Engineer: This site on a DUF4314 domain-containing protein from Planctomycetota mixes exposed leucines and aromatic rings with charged side chains. How does a 90-residue minibinder cover the greasy parts while accommodating the charges?

The target is: MKTFYVATLARYVLVDAADETEAASLGRDALHALYADLRAKHGRDIPIEMRTVRLATNAEINLLQFHQRMLREDAVLQLKAGDRIRLVRMADDPDPVPVGQRGTVVDIHPHDGWTQVDVDWDSGRSLMLSIPPDEIEIETGEAMEGQQ

The starting binder is: SVLFMYLLLVENITGKFEEIKKLMLENNYPGAEKLIKKNKEVKKKSIEKLTEILKKYQEDPSLSPLETMKKLQSVFDDFNDDLAEVIDFN

Predicted complex (target, then binder):
């Protein structure tokens, strides 16, 4: 797997693919989704014209990874009781919850330099997260939206 | 860190401008000279905004690193939007 840069003239996506053919296919779909804002703004269809398919540079990969890390940090600050989450990484725990396990946030306790997140895992365990170094993703659950 | 994010953003904005310029010249885009000039101004203004955010962060110890990085990200998002508008999207 390699990381490819797939772009129209103005916008790009980074995709993991085995070769340029797969990258172009995955990238076209991602670019189409990326232009949804401009379609809505201008009230017209915008077809995707791919101009570039190439390997991503280290600078491009590093920026994406930094952005993803920043989004995860910001999401932790937005966590509240009842939020649905999925475990991405649990470090330094002797009996960790499996990566990919889903759970519900019970409570959030900020400390100096880290945040404790108490979680009821779907497995039945109640094991807290230490963030950092543990990592989670907030799931946009339809159940949360349906409770409005 | 804020400084690290700033350096990454400047590198990526500069690289994206050079890529667009190269593509326009290699493919003889109609009006390439005018579009490249507009894109250069977008790049310049974006880097100036990033630099001002970094300067304020360095001068004011009360500013949050995460909130500062969100401001930097917003400038990068605006840069990408402005490029799409200048170039007619695709």
């Amino acid at each position: 797997m390699k990381t490819f840069y797939v772009a129209t003239l103005a916008r790009y996506v980074l995709v993991d693919a085995a070769d340029e053919t797969e990258a172009a296919s995955l990238g076209r779909d991602a670019l189409h989704a990326l232009y949804a804002d401009l379609r809505a703004k201008h009230g017209r269809d915008i077809p995707i014209e791919m101009r570039t398919v190439r390997l991503a540079t280290n600078a491009e990969i590093n920026l994406l990874q930094f952005h993803q890390r920043m989004l995860r940090e910001d999401a932790v600050l937005q966590l509240k009781a009842g939020d649905r989450i999925r475990l991405v990484r649990m470090a330094d725990d002797p009996d960790p919850v499996p990566v990919g396990q889903r759970g519900t946030v019970v409570d959030i306790h900020p400390h100096d330099g880290w945040t404790q997140v108490d979680v009821d895992w779907d497995s039945g365990r109640s094991l807290m997260l230490s963030i950092p170094p543990d990592e989670i993703e907030i799931e946009t659950g339809e159940a949360m939206e349906g409770q409005q | 860190s804020v400084l690290f994010m700033y350096l990454l953003l400047v590198e990526n904005i500069t690289g994206k401008f050079e890529e667009i310029k190269k593509l326009m010249l290699e493919n003889n885009y109609p009006g390439a000279e005018k579009l490249i000039k507009k894109n250069k101004e977008v790049k310049k203004k974006s880097i100036e905004k990033l630099t001002e955010i970094l300067k304020k962060y360095q001068e004011d110890p009360s500013l949050s690193p995460l909130e500062t990085m969100k401001k930097l990200q917003s400038v990068f998002d605006d840069f990408n939007d402005d490029l799409a508008e200048v170039i007619d999207f695709n």

Analyst: It uses mainly helices 1 and 3, with help from loops. All structures and binding effects here come from computation, not measurement. Each step is made on, and compared with, the best design so far, called the reference.

Engineer: In helix 1, binder L9 rests against target L63. What does the replacement L9K do?

Analyst: It is predicted to diminish binding sharply, and no reliable bound arrangement emerges. A charge is probably costly against that hydrophobic leucine.

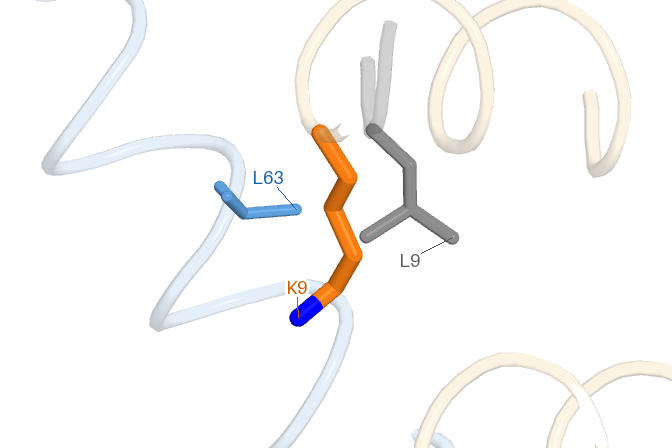
L9K beside target L63, with the old side chain gray, the new one orange and target residues blue. Each close-up shows one of several predicted models, with close polar atoms joined by dashes; some don't hold up in repeat predictions, and the text doesn't count them.

Engineer: K16, also in helix 1, hydrogen-bonds to the target's A10 backbone and lies against its Y12. What about K16D?

Analyst: The modelled interface deteriorates severely, leaving the binder's placement uncertain. Aspartate is short and cannot donate a hydrogen bond, so it likely loses both interactions.

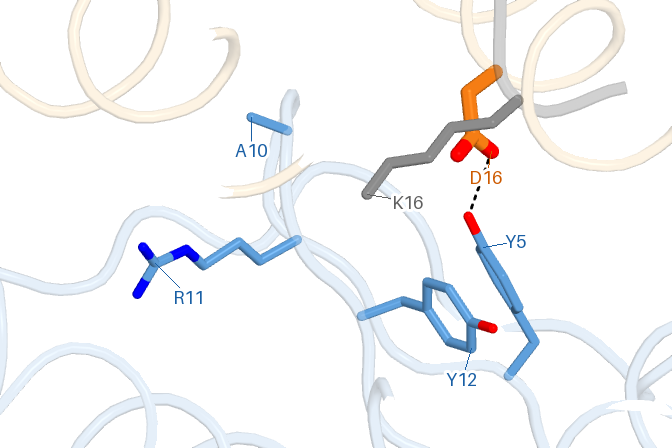
K16D near target Y5, A10, R11 and Y12.

Engineer: Next come L9E, Y29F and E85K together. Binder L9 touches target L63, loop residue Y29 meets target L9 and R51, and E85 in helix 3 bonds with target K41 and H42.

Analyst: The set is predicted to be very harmful, with no dependable complex. Charge against L63, a lost hydrogen bond to R51 and repulsion from K41 could each contribute.

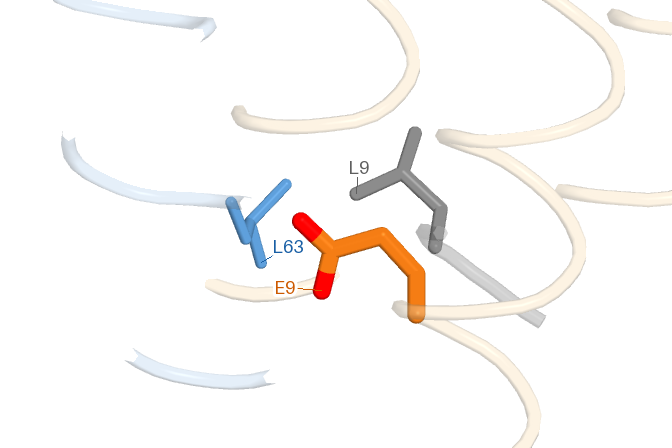
L9E beside target L63.

Engineer: How does F4Y fare, where the helix 1 ring leans on target F66?

Analyst: It is predicted to boost binding and joins the reference. Tyrosine keeps the same ring contact, so the contacts don't explain the gain.

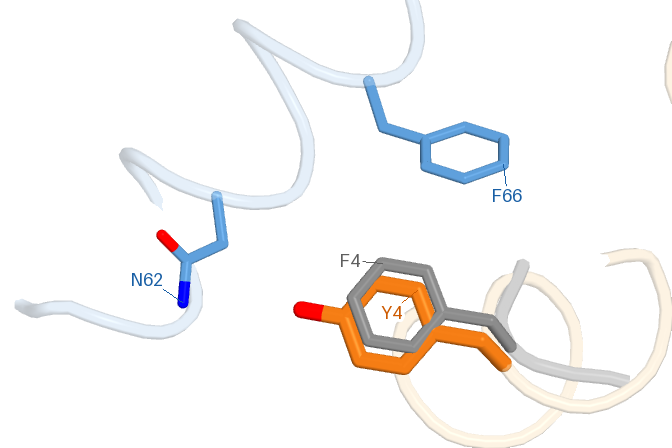
F4Y with target N62 and F66.

Engineer: And F76M? That helix 3 phenylalanine touches target L63 and Q147.

Analyst: It is predicted to be harmless, but the reference stays. Methionine finds no lasting partner, which suggests the ring's contacts are dispensable.

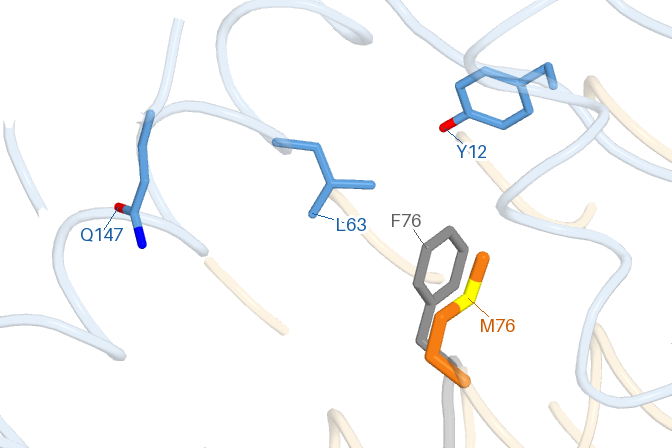
F76M with target Y12, L63 and Q147.

Engineer: Take S1D, L8I and D88S. Terminal S1 grazes target F66, L8 in helix 1 meets target N62 and L63, and D88 in helix 3 hydrogen-bonds to target Y35.

Analyst: Together they are predicted to diminish binding greatly. D1 contacts target F66 and pairs with target R69, but I8 keeps only L63 and S88 releases Y35. Binder K16 also loses its backbone bond. The losses apparently outweigh the new salt bridge, though no single replacement can be blamed.

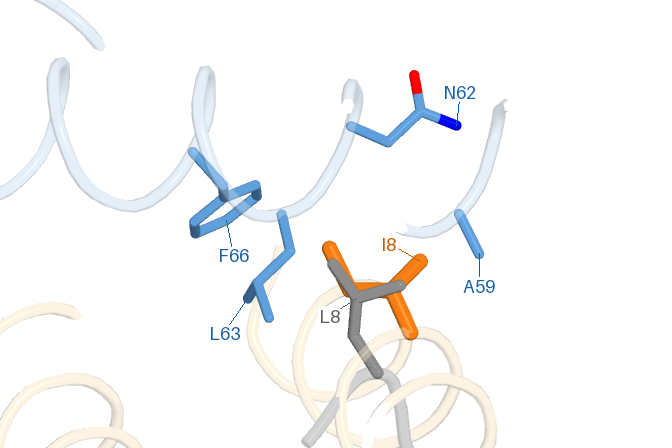
L8I among target A59, N62, L63 and F66.

Engineer: What of K70H, A84M and F89K? In helix 3, K70 forms a salt bridge with target D74 and A84 touches target R11. Loop residue F89 nestles among target L38, H42, R44 and I46.

Analyst: The modelled interface deteriorates badly. M84 reaches target A10, R11, Y35 and L38, but H70 and K89 both disengage. The added packing probably cannot repay losing the salt bridge and the ring.

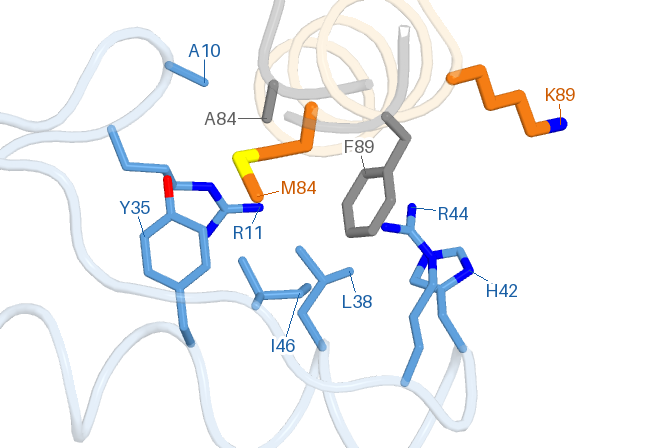
A84M and F89K with target A10, R11, Y35, L38, H42, R44 and I46.

Engineer: L66 in helix 3 sits against target E73, D74 and L77. How does L66F do?

Analyst: This step is predicted to be harmful. The ring adds target M70, yet binder E11 and N12 lose target A59. Extra bulk may shift the binder, although the same losses are tolerated with F76M.

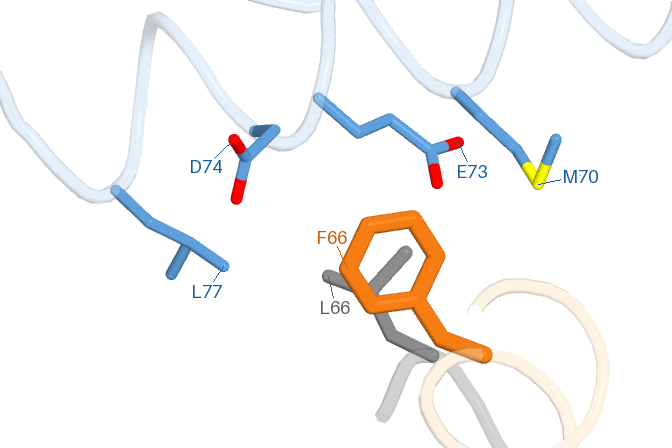
L66F with target M70, E73, D74 and L77.

Engineer: Suppose L8I, F76D and F89H come together, changing residues that lie on target N62 and L63, on L63 and Q147, and in the patch around H42, respectively.

Analyst: They are predicted to diminish binding steeply. I8 retains only L63, D76 hardly reaches it, and H89 touches H42 and hydrogen-bonds to target R44 while losing target L38 and I46. Reduced hydrophobic cover is a plausible shared cause.

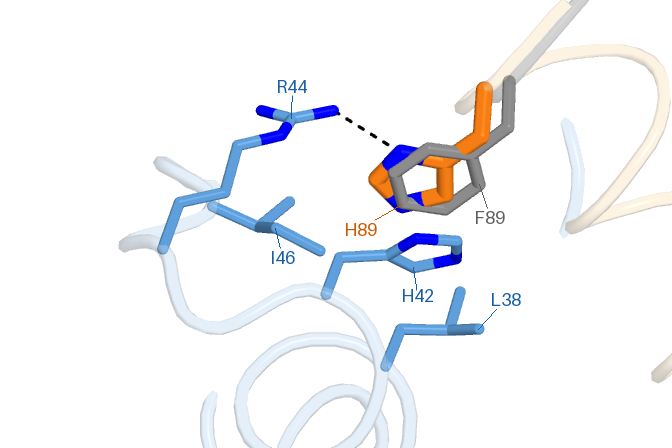
F89H among target L38, H42, R44 and I46.

Engineer: And L9F, L66F and A84K? The old residues contact target L63, the E73, D74 and L77 patch, and R11, respectively.

Analyst: That combination is predicted to be very harmful, and no trustworthy pose results. L66F is already unfavorable alone, and crowding at L63 or lysine beside arginine may add to it.

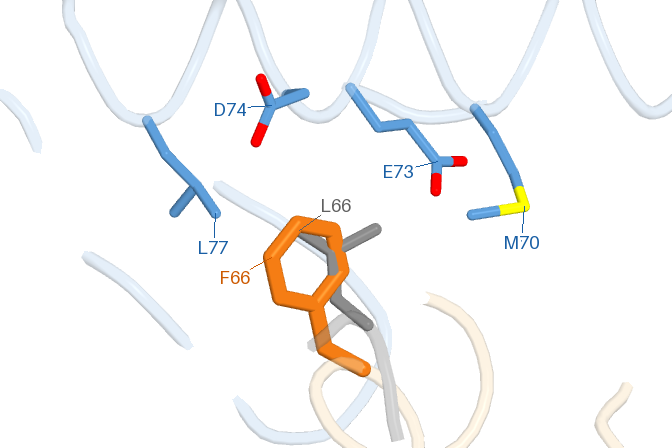
L66F beside target M70, E73, D74 and L77.

Engineer: What if F89L alone replaces the ring lying among target L38, H42, R44 and I46?

Analyst: The modelled interface holds level, and the reference keeps F89. Leucine retains H42 and I46, while binder D88 settles against target A10 and Y35. A smaller hydrophobe seems sufficient.

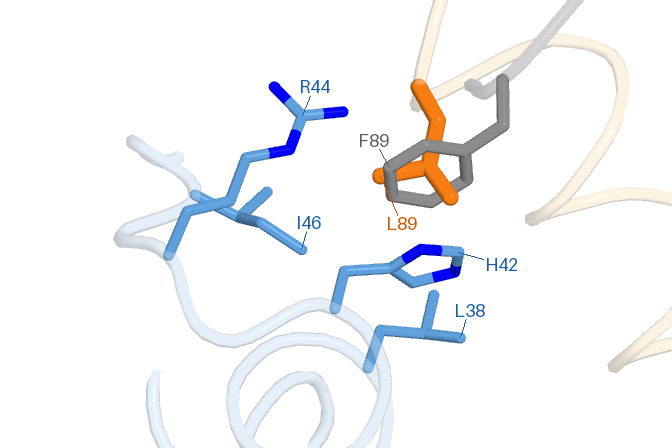
F89L among target L38, H42, R44 and I46.

Engineer: E11 in helix 1 touches target A59. What happens with E11A?

Analyst: It is predicted to diminish binding. Alanine makes no stable contact, presumably because it is too short. Other steps lose that contact harmlessly, however, so the explanation is incomplete.

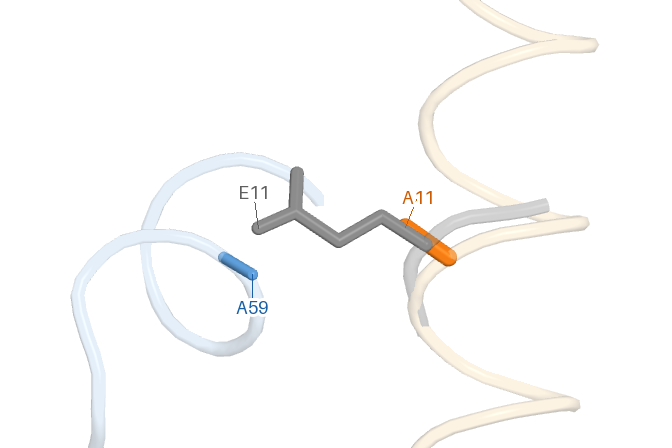
E11A beside target A59.

Engineer: Back at binder K16, with its target A10 backbone bond and Y12 packing, what does K16Q do?

Analyst: Predicted binding is essentially unchanged, so lysine stays. Glutamine keeps Y12 and hydrogen-bonds to target Y5 instead, suggesting a neutral donor can serve here.

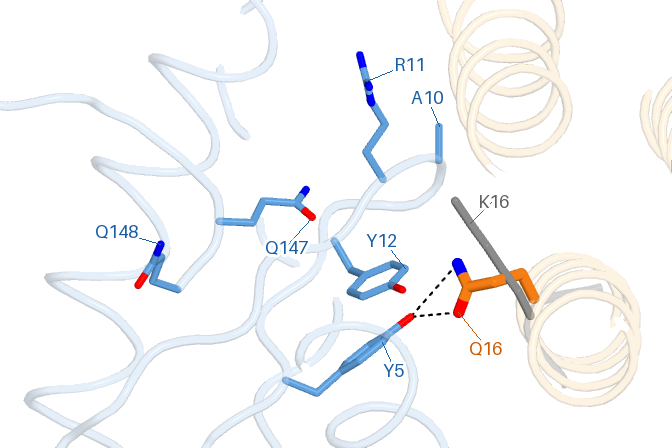
K16Q near target Y5, A10, R11 and Y12.

Engineer: And K16R, starting from those same lysine contacts?

Analyst: The modelled interface improves, and R16 joins Y4 in the reference. Arginine keeps both interactions and also lies against target Y5, while binder Y4 gains a hydrogen bond to target N62. Its long side chain and flat, hydrogen-donating tip probably suit a backbone oxygen near aromatic rings.

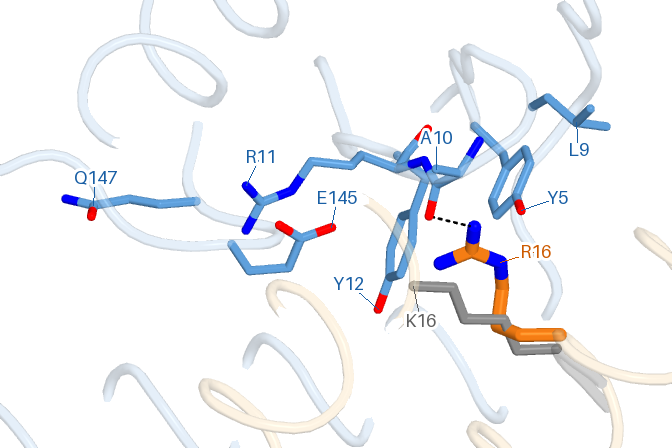
K16R near target Y5, L9, A10, R11 and Y12.

Engineer: Binder F76 now touches only target L63. How does F76H compare?

Analyst: The replacement is predicted to be harmless and is not kept. Histidine only brushes L63, again implying that this contact contributes little.

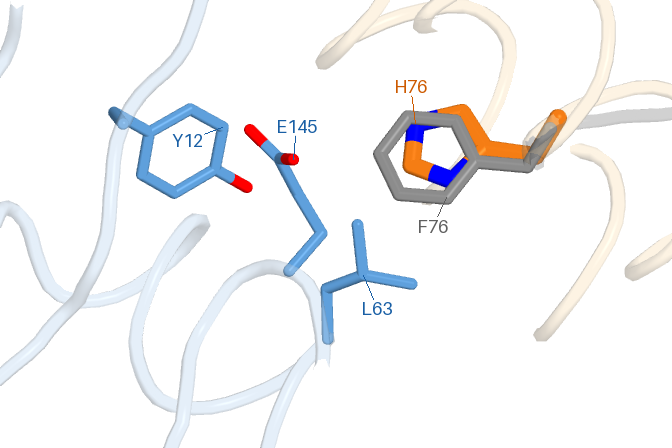
F76H with target Y12, L63 and E145.

Engineer: Consider M5Y, Y29H and D81L. Binder M5 in helix 1 touches target F66, Y29 touches target L9, and D81 in helix 3 forms a salt bridge with target R11.

Analyst: The trio is predicted to be helpful, and all enter the reference. Binder Y5 spreads over target L63, F66, H67 and M70, hydrogen-bonding to H67. H29 scarcely reaches target L9, and L81 trades the salt bridge for packing against target L38. Broader hydrophobic cover may explain the gain, but no replacement is tested alone.

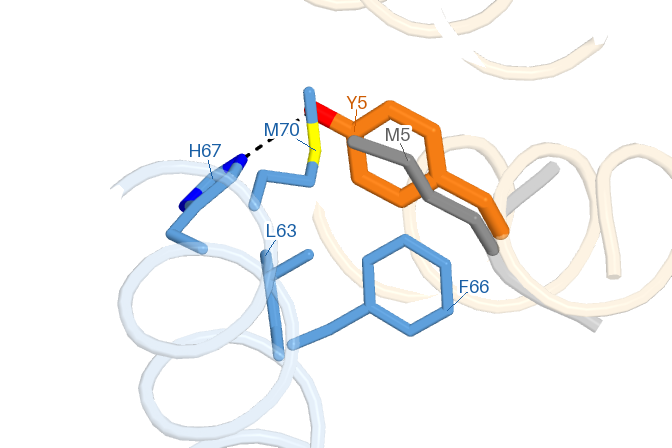
M5Y among target L63, F66, H67 and M70.

Engineer: M69 in helix 3 rests on target F66 and M70. What about M69I?

Analyst: The modelled interface is about as good as before, and methionine stays. Isoleucine touches the same pair, so it likely does the same job.

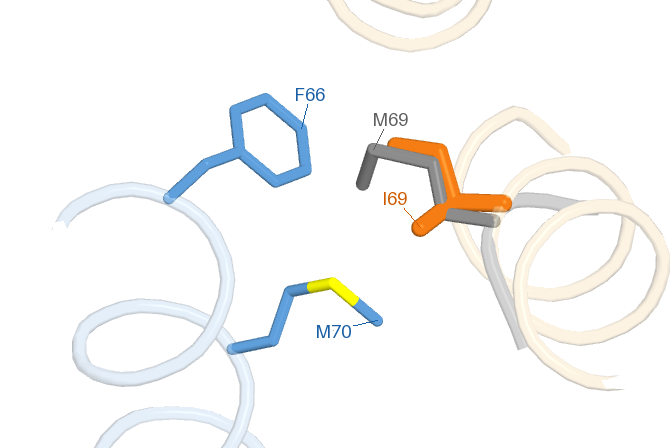
M69I beside target F66 and M70.

Engineer: And M69R, replacing that methionine against target F66 and M70?

Analyst: It is predicted to be harmless, leaving the reference unchanged. Arginine keeps both contacts and adds a salt bridge to target E73, whose benefit may be offset by the cost of shedding water.

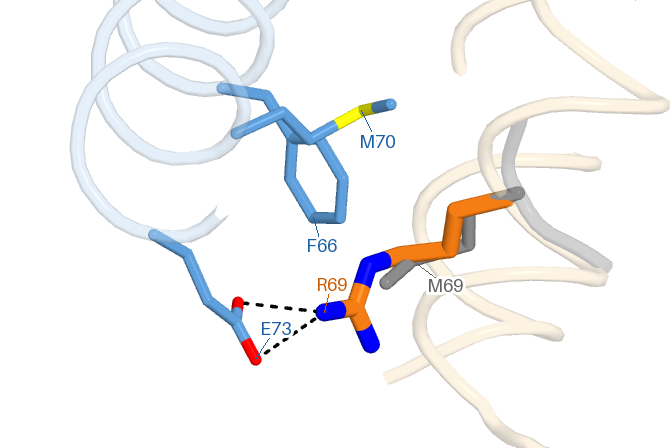
M69R with target F66, M70 and E73.

Engineer: Which design comes out best overall?

Analyst: The one carrying F4Y, M5Y, K16R, Y29H and D81L. It is predicted to bind far better than the start, with a confidently modelled interface.

Its sequence is: SVLYYYLLLVENITGRFEEIKKLMLENNHPGAEKLIKKNKEVKKKSIEKLTEILKKYQEDPSLSPLETMKKLQSVFDDFNLDLAEVIDFN

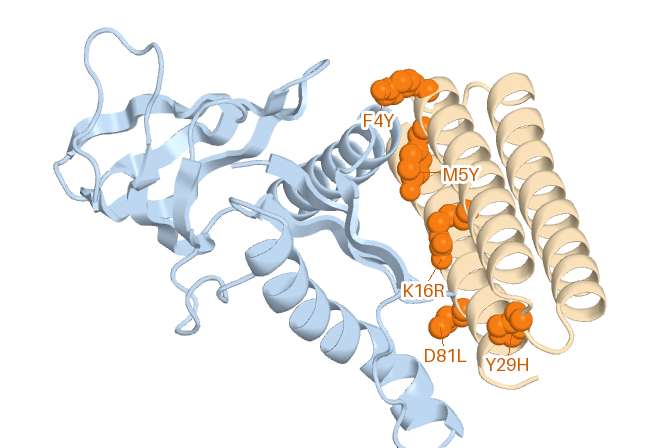
The whole final complex, with the target pale blue, the binder pale orange and side chains that differ from the start as orange spheres.

Engineer: So what does this target want from a binder?

Analyst: The predictions favor hydrophobic cover over target L63, F66, H67 and M70, supplied by binder tyrosines at 4 and 5 and leucines at 8 and 9. At binder position 16 they favor a long hydrogen-bond donor, with arginine the best tried. At 89, either phenylalanine or leucine serves. The best model also places binder L81 against target L38 and keeps salt bridges from binder K70 and E85, though their separate worth is untested.

Binder position 69 tolerates isoleucine or arginine, and 76 tolerates methionine or histidine. The predictions disfavor lysine at 9, aspartate at 16, alanine at 11 and phenylalanine at 66. Glutamate at 9, isoleucine at 8 and polar residues at 89 are suspect only from combined steps. Added contacts do not by themselves boost predicted binding, especially when existing packing is lost along the way.